# Reshaping a minibinder for ADP-ribose 1''-phosphate phosphatase

Our target was ADP-ribose 1''-phosphate phosphatase from Saccharomycetales.

Target sequence: MIQYIKKDLFKAASPSILAHACNTHGMWGGGIALQFSKRFPSTEKIYVNHCSKYSAEELLGTTLLINSSPKDPGNTGTDSTHVIACLFTSEGGGGNADSPKQIVNNTQKAISDLETQLDNAKEDWLVATQKEGDWLVEMPKINAGIFRVPWEDTEAVLKGSKLDYNVYVI

Starting binder: MSEEEKEENKKEAKIFAELKNDKFEEELKKAEGNRKEIEKLLIYLFELYQKFKEFGDDDNTEELMLIQLEIAMKNGFKVVDVLKQ

The two are predicted to dock like this:
Amino acid sequence: MIQYIKKDLFKAASPSILAHACNTHGMWGGGIALQFSKRFPSTEKIYVNHCSKYSAEELLGTTLLINSSPKDPGNTGTDSTHVIACLFTSEGGGGNADSPKQIVNNTQKAISDLETQLDNAKEDWLVATQKEGDWLVEMPKINAGIFRVPWEDTEAVLKGSKLDYNVYVI
Amino acid sequence: MSEEEKEENKKEAKIFAELKNDKFEEELKKAEGNRKEIEKLLIYLFELYQKFKEFGDDDNTEELMLIQLEIAMKNGFKVVDVLKQ
Repeated sequence: MIQYIKKDLFKAASPSILAHACNTHGMWGGGIALQFSKRFPSTEKIYVNHCSKYSAEELLGTTLLINSSPKDPGNTGTDSTHVIACLFTSEGGGGNADSPKQIVNNTQKAISDLETQLDNAKEDWLVATQKEGDWLVEMPKINAGIFRVPWEDTEAVLKGSKLDYNVYVI
Repeated sequence: MSEEEKEENKKEAKIFAELKNDKFEEELKKAEGNRKEIEKLLIYLFELYQKFKEFGDDDNTEELMLIQLEIAMKNGFKVVDVLKQ
């Protein structure tokens, strides 16, 4: 199920899964990714290190789940933390983004990988993000910014998923 | 903001204005085909990118990210791998 929320994504209640589309070069320098960098710098370090270990071919179509630090600015006012889901949907961005068709295919694969990881979830910080036994993913309109994919193409992938989604719009 | 931070911000604004300059494009073309020179350029651009990111200039940070991605991908580098050196 997909719901659209007129709210700042970073005001989502913790614990939660906050997802965004990521490049494979380890750069959270534009669009919503820059906001993740500001609010969850501990997770940026883990994302960068992960990109350094794997090729673009190995990363594309996968999801990296990272528990943020209680000290991250994005975790203000609670002991609970947000979990960051890095969806590897394009190698580059802007004029060097992968094709829209490739990005949609990688999105489908990354969502499938996320579903598998959540089905096997054991860590307390990940299990704590469930809402009444269901998996809810909080996200912007992924791929629609720097990666330049029409939202409708990504929405079609999410509709085929077994997960629930809150899509945050301004 | 300290006087040192203000002066560093001025320096970085000057450098970004230079990036929009034909002289930078000329330097980039001179480095093409020389992996060591491309590597040095990517390191410099990443340092500048980090400064704009720290400065809170989101538009210039994004532009520098896109420039780095273009250069790295065109020349067979991954940005994170260059920074390990």

Every structure and binding outcome here was predicted by computer, and none was measured in an assay.

## Trial 1: Leu66Asp + Leu69Met

We began in the binder's fourth helix, where Leu66 rested on the target's Gly93, and Leu69 on its His25, Met27 and Gly92. For this pair of swaps, the model expected binding to hold, so the starting design remained the baseline, our best so far.

Asp66 made a backbone hydrogen bond to target Asn96, and Met69 spread onto Asn23, Gly93 and Asn96. But binder Glu62 and Gln68 lost contacts, which perhaps cancelled the gains.

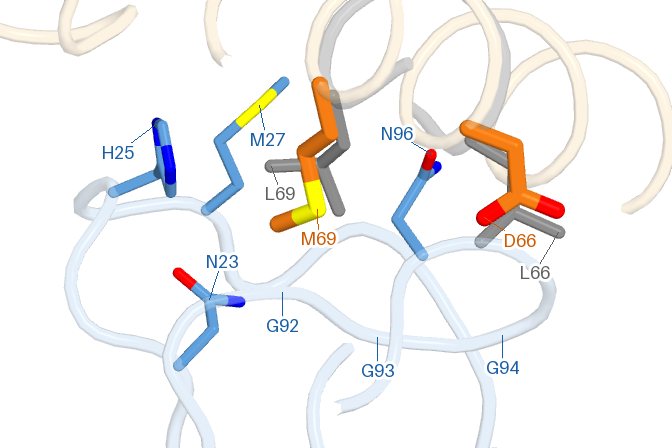
Leu66Asp + Leu69Met, with old side chains gray and new ones orange, beside target His25, Met27, Gly93 and Asn96 in blue. Only one of the repeated predictions is pictured each time, with dashes for its possible hydrogen bonds; the description keeps to bonds found in a majority of the models.

## Trial 2: Leu69Ile + Lys78Arg

Binder Leu69 lay against target His25, Met27 and Gly92, while Lys78, in a binder loop, touched His25 and hydrogen-bonded to the backbone of Cys51 and Tyr54. These swaps seemed favorable to predicted binding, and the variant became the baseline.

Ile69 touched only target His25. Arg78 kept the lysine's bonds, added one to the backbone of target Thr24, and leaned on Thr24 and Ser55. Arginine's broad, hydrogen-donating tip plausibly suited these backbone carbonyls, though neither swap was tested alone.

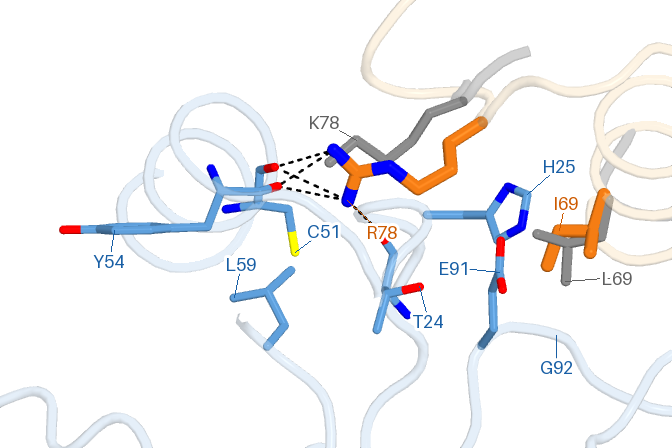
Leu69Ile + Lys78Arg beside target Thr24, His25, Cys51 and Tyr54.

## Trial 3: Glu70Leu + Val79Leu + Val80Tyr

Binder Glu70 touched target Asn96. In the fifth helix, Val79 and Val80 both made backbone hydrogen bonds with target His25, the former resting on Met27, the latter on His25, Cys51 and Ser52. Now, when it came to these swaps, predicted binding got far worse.

No reliable pose emerged. Larger side chains may have crowded the valines' close approach, but we had no contacts to check.

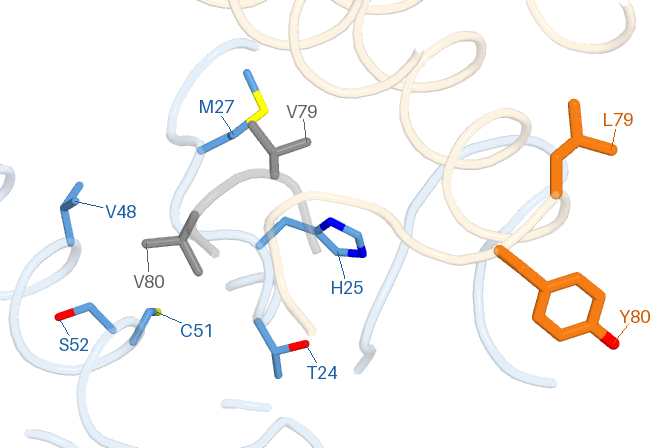
Val79Leu + Val80Tyr laid onto the baseline's pose, near target His25, Met27, Cys51 and Ser52.

## Trial 4: Asp58Ile + Ile69Asn + Arg78Gln

Binder Asp58 touched target Leu34 and formed a salt bridge with Lys38. Ile69 met target His25, and Arg78 bonded to the target backbone at Thr24, Cys51 and Tyr54. For this trio, the model expected binding to fall steeply.

Neither Ile58 nor Gln78 held a lasting contact, Asn69 only grazed His25, and binder Thr61 left Leu34. Losing polar anchors at both ends of the interface probably did the damage.

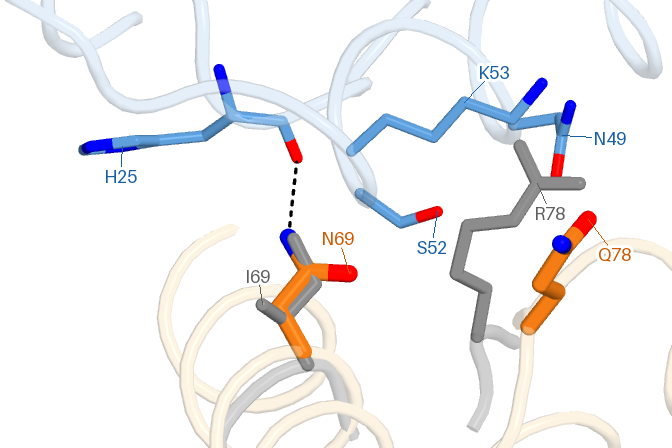
Ile69Asn + Arg78Gln, with the old binder laid onto the new pose, near target His25, Asn49, Ser52 and Lys53.

## Trial 5: Phe46Val + Leu66Tyr + Val80Leu

Binder Phe46 covered target Met27, Leu66 met Gly93, and Val80 sat against His25, Cys51 and Ser52. Placed in the baseline, these swaps seemed highly unfavorable to computed binding.

Val46 fell short of the target, although Tyr66 reached its Gly93 and Gly94. Leu80 kept its neighbors but lost the backbone bond with His25, and binder Glu62 and Arg78 shed contacts too. Greasy contact alone apparently could not replace the earlier fit.

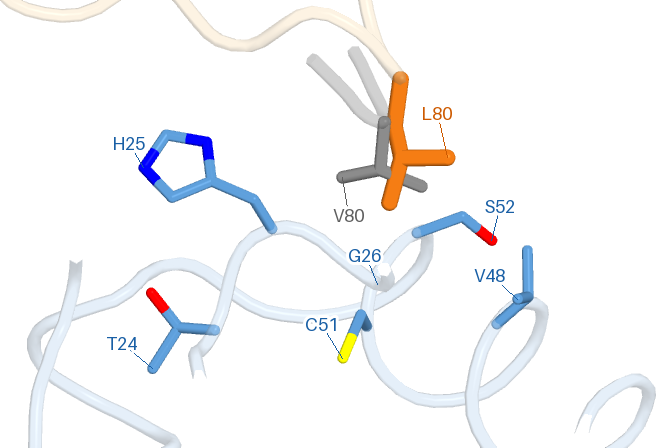
Val80Leu among target His25, Val48, Cys51 and Ser52.

## Trial 6: Glu62Phe + Val80Ser

Binder Glu62 hydrogen-bonded to the backbone of target Gly29 and Gly31 and touched Gly30 and Ile146. Val80, you'll recall, sat against target His25, Cys51 and Ser52. When it came to this pair, modelled binding got much worse.

Both new residues kept their backbone-to-backbone bonds. However, Phe62 could not bond to Gly31, and Ser80, despite a new bond to Cys51, stopped packing against His25. Either loss could have been responsible.

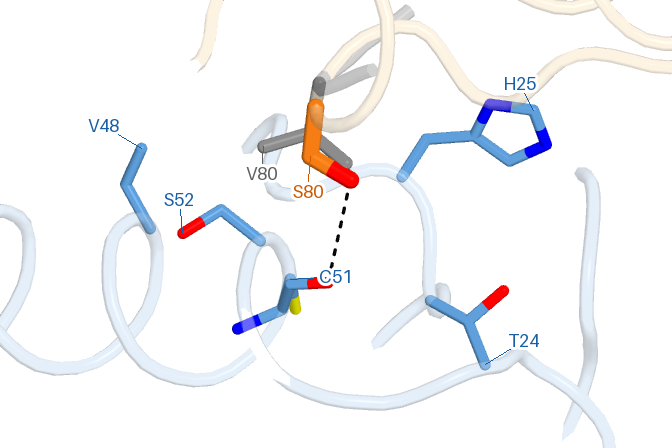
Val80Ser beside target His25, Cys51 and Ser52.

## Trial 7: Met65Leu + Val80Leu + Lys84Leu

Binder Met65 lay across target Met27 and Gly29, Val80 adjoined His25, and Lys84 hydrogen-bonded to the backbone of target Ser52. For these leucines, the model expected binding to drop sharply.

The binder could not be placed with confidence, leaving the cause open. Notice, though, that Val80Leu had now featured in two large setbacks with different partners.

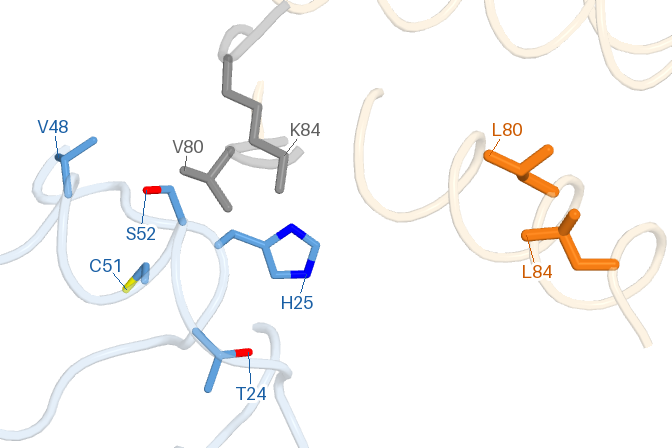
Val80Leu + Lys84Leu laid onto the baseline's pose, near target His25, Cys51 and Ser52.

## Trial 8: Lys53Met + Asp58Gln + Ile69Asn

Binder Lys53 and Asp58 flanked target Leu34, forming salt bridges with Glu44 and Lys38 respectively, while Ile69 touched target His25. In the baseline, this combination seemed strongly unfavorable to predicted binding.

Met53 and Gln58 still touched Leu34, but being neutral, they formed no salt bridges. Asn69 gained a hydrogen bond to His25. The lost charge pairing, a polar residue at position 69, or both may have been costly.

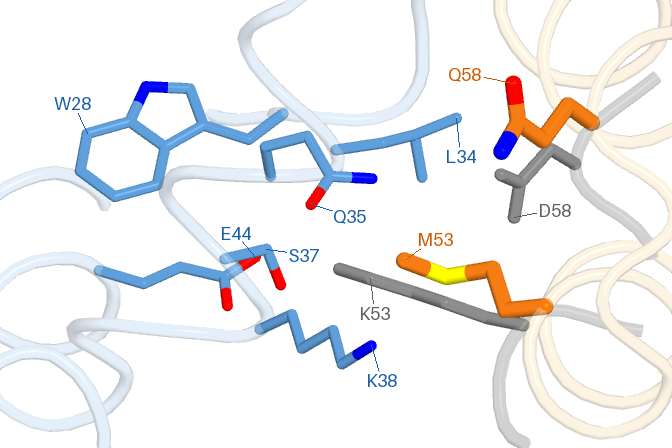
Lys53Met + Asp58Gln facing target Leu34, Ser37, Lys38 and Glu44.

## Trial 9: Lys53Ile + Phe77Ala

Besides meeting target Leu34 and Glu44, binder Lys53 hydrogen-bonded to Ser37. Phe77, in the binder's loop, merely brushed target His25. Now, with these swaps, predicted binding stayed about where it was, and the baseline was kept.

Ile53 made no persistent contact, while binder Tyr49 gained a bond to the backbone of target Gly29, and Met65 reached Gly30. So the lysine's salt bridge looked dispensable, which shifted suspicion for the previous trial toward positions 58 and 69.

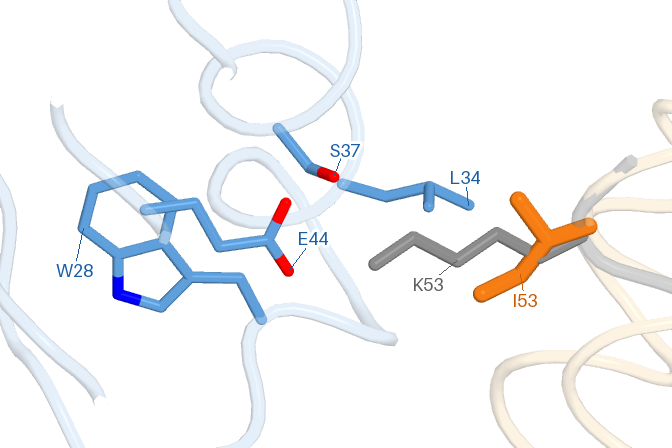
Lys53Ile near target Trp28, Leu34, Ser37 and Glu44.

## Trial 10: Tyr49Ile + Val79Trp + Lys84Ser

Binder Tyr49 covered target Met27 and Gly29, Val79 met Met27 and His25, and Lys84 bonded to Ser52. For these swaps, the model expected binding to fall a long way.

There was no trustworthy pose to inspect. Removing a ring on one side of Met27 and adding a bulky one on another might have spoiled the fit, but that was conjecture.

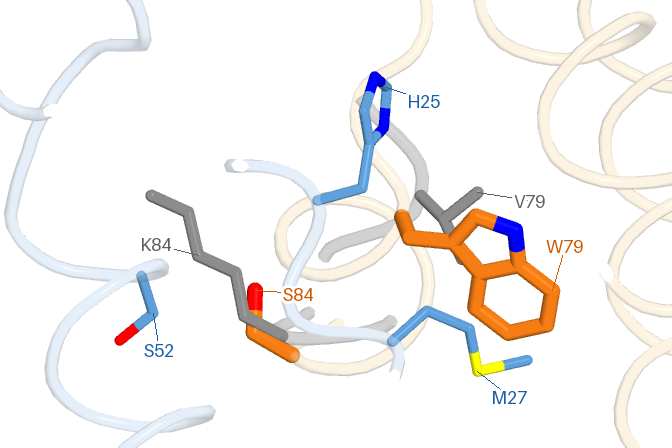
Val79Trp + Lys84Ser laid onto the baseline's pose, near target His25, Met27 and Ser52.

## Trial 11: Glu12Leu + Asp22Gly + Phe77Leu

Glu12, in the binder's first helix, and Asp22, in a loop, had no regular contact with the target, and Phe77 only skimmed its His25. Together the swaps seemed favorable to computed binding, and all were carried into the new baseline.

The new residues engaged the target no more than the old, and binder Arg78 even stopped packing against target Thr24. The contacts did not explain this gain; an effect on the binder's own fold was one possibility.

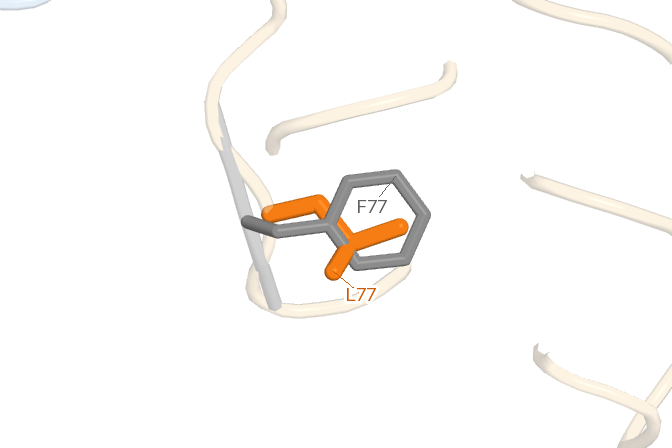
Phe77Leu, with no target residue close enough to be drawn.

## Trial 12: Glu62Val + Leu66Arg + Leu77Phe

Binder Glu62 engaged target Gly29 through Gly31 and Ile146, Leu66 rested on Gly93, and Leu77 hardly reached His25. When it came to these swaps, predicted binding got worse.

Val62 kept the backbone bond with Gly29 but lost Gly31 and Ile146. Arg66 found no stable partner, and Phe77 stayed marginal. As with Phe62, the missing Gly31 bond may have mattered, though the other swaps could have contributed.

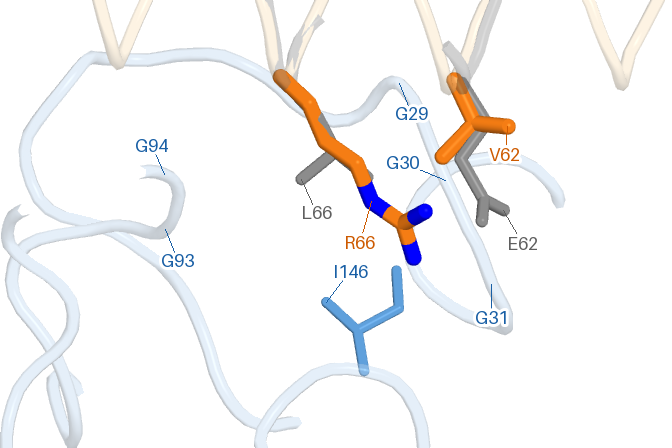
Glu62Val + Leu66Arg near target Gly29, Gly31, Gly93 and Ile146.

## Trial 13: Ala72His + Arg78Trp

Binder Ala72 lay at the fringe of target His25, while Arg78 bonded to the backbone of Thr24, Cys51 and Tyr54. For this pair, the model expected binding to fall heavily.

His72 remained peripheral. Trp78 lay against target His25, Ser55 and Ala56 but made none of arginine's hydrogen bonds, and binder Val79 lost its bond to His25. This site seemed to reward hydrogen bonding over bulk.

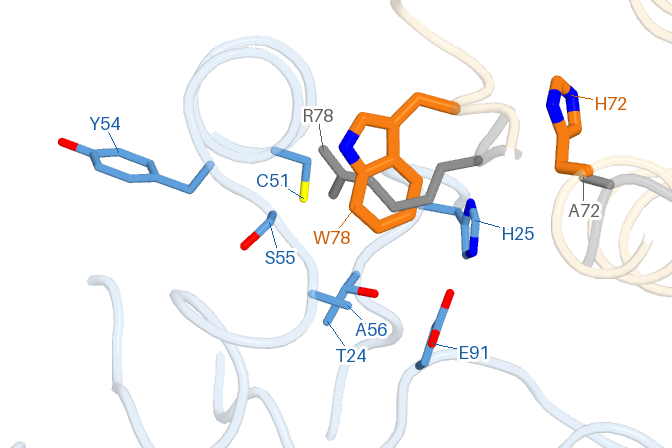
Ala72His + Arg78Trp beside target His25, Tyr54, Ser55 and Ala56.

## Trial 14: Met65Arg + Arg78Glu + Val80Asn

Binder Met65 covered target Met27 and Gly29, while Arg78 and Val80 held the patch around target His25 and Cys51. Placed in the baseline, these swaps seemed deeply unfavorable to modelled binding.

No dependable pose was found, so we had only chemistry to go on. Glutamate could not donate hydrogen bonds to carbonyls, and the other swaps put polar groups where nonpolar ones had packed.

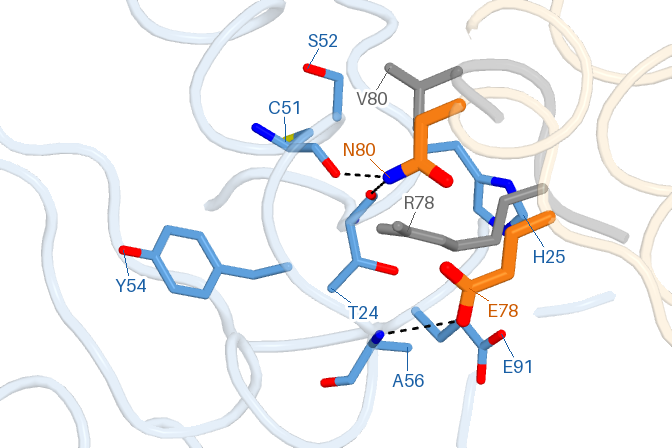
Arg78Glu + Val80Asn near target Thr24, His25, Cys51 and Tyr54.

## Trial 15: Asp58Pro + Asp81Pro + Lys84Glu

Binder Asp58 paired with target Lys38 and touched Leu34. Asp81 grazed target Ser52, whose backbone accepted a hydrogen bond from Lys84. Now, when it came to this set, predicted binding got worse.

Pro58 lost the salt bridge, Pro81 only brushed target Cys51 and Ser52, and Glu84 touched Ser52 without bonding. Those losses probably hurt, and the prolines may also have strained their helices.

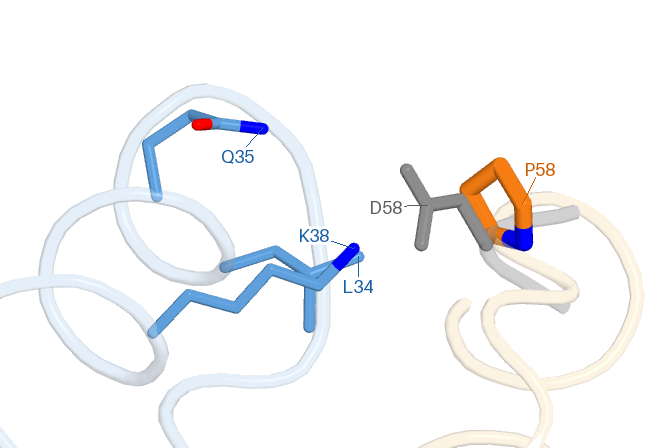
Asp58Pro near target Leu34, Gln35 and Lys38.

## What this target wanted from a binder

The best design came from trial 11 and carried Glu12Leu + Asp22Gly + Leu69Ile + Phe77Leu + Lys78Arg. Its predicted binding was far better than the start's, and its interface was modelled with confidence.

Final binder: MSEEEKEENKKLAKIFAELKNGKFEEELKKAEGNRKEIEKLLIYLFELYQKFKEFGDDDNTEELMLIQIEIAMKNGLRVVDVLKQ

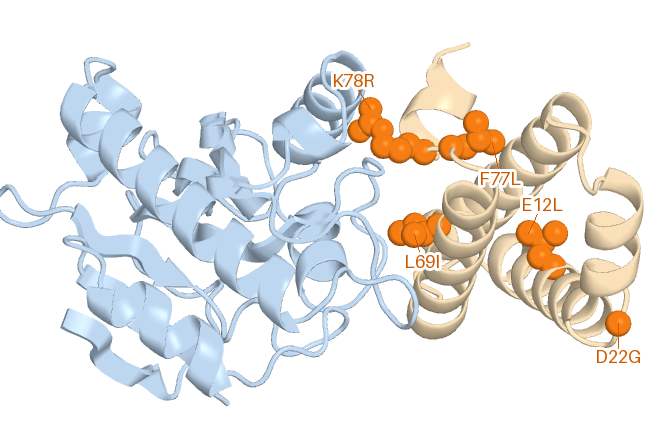
The final complex, with the target pale blue, the binder pale orange and side chains that differ from the start as orange spheres.

So what did the predictions favor? Remember that swaps always came in groups, so each preference was an inference. Around target His25, they favored a binder with arginine at 78, donating hydrogen bonds to the target backbone, compact valines at 79 and 80, and a nonpolar residue such as isoleucine at 69. Over target Met27, they favored the aromatic and nonpolar cover of binder Phe46, Tyr49 and Met65. Farther along, they favored binder Glu62 against the target's Gly29 to Gly31 loop, and Asp58 opposite its Lys38. Binder positions 53, 66 and 77 tolerated some change.

The predictions went against designs with asparagine at 69, those lacking the acid at 58 or 62, and above all those that replaced Arg78 or put anything bulkier or more polar in place of Val80.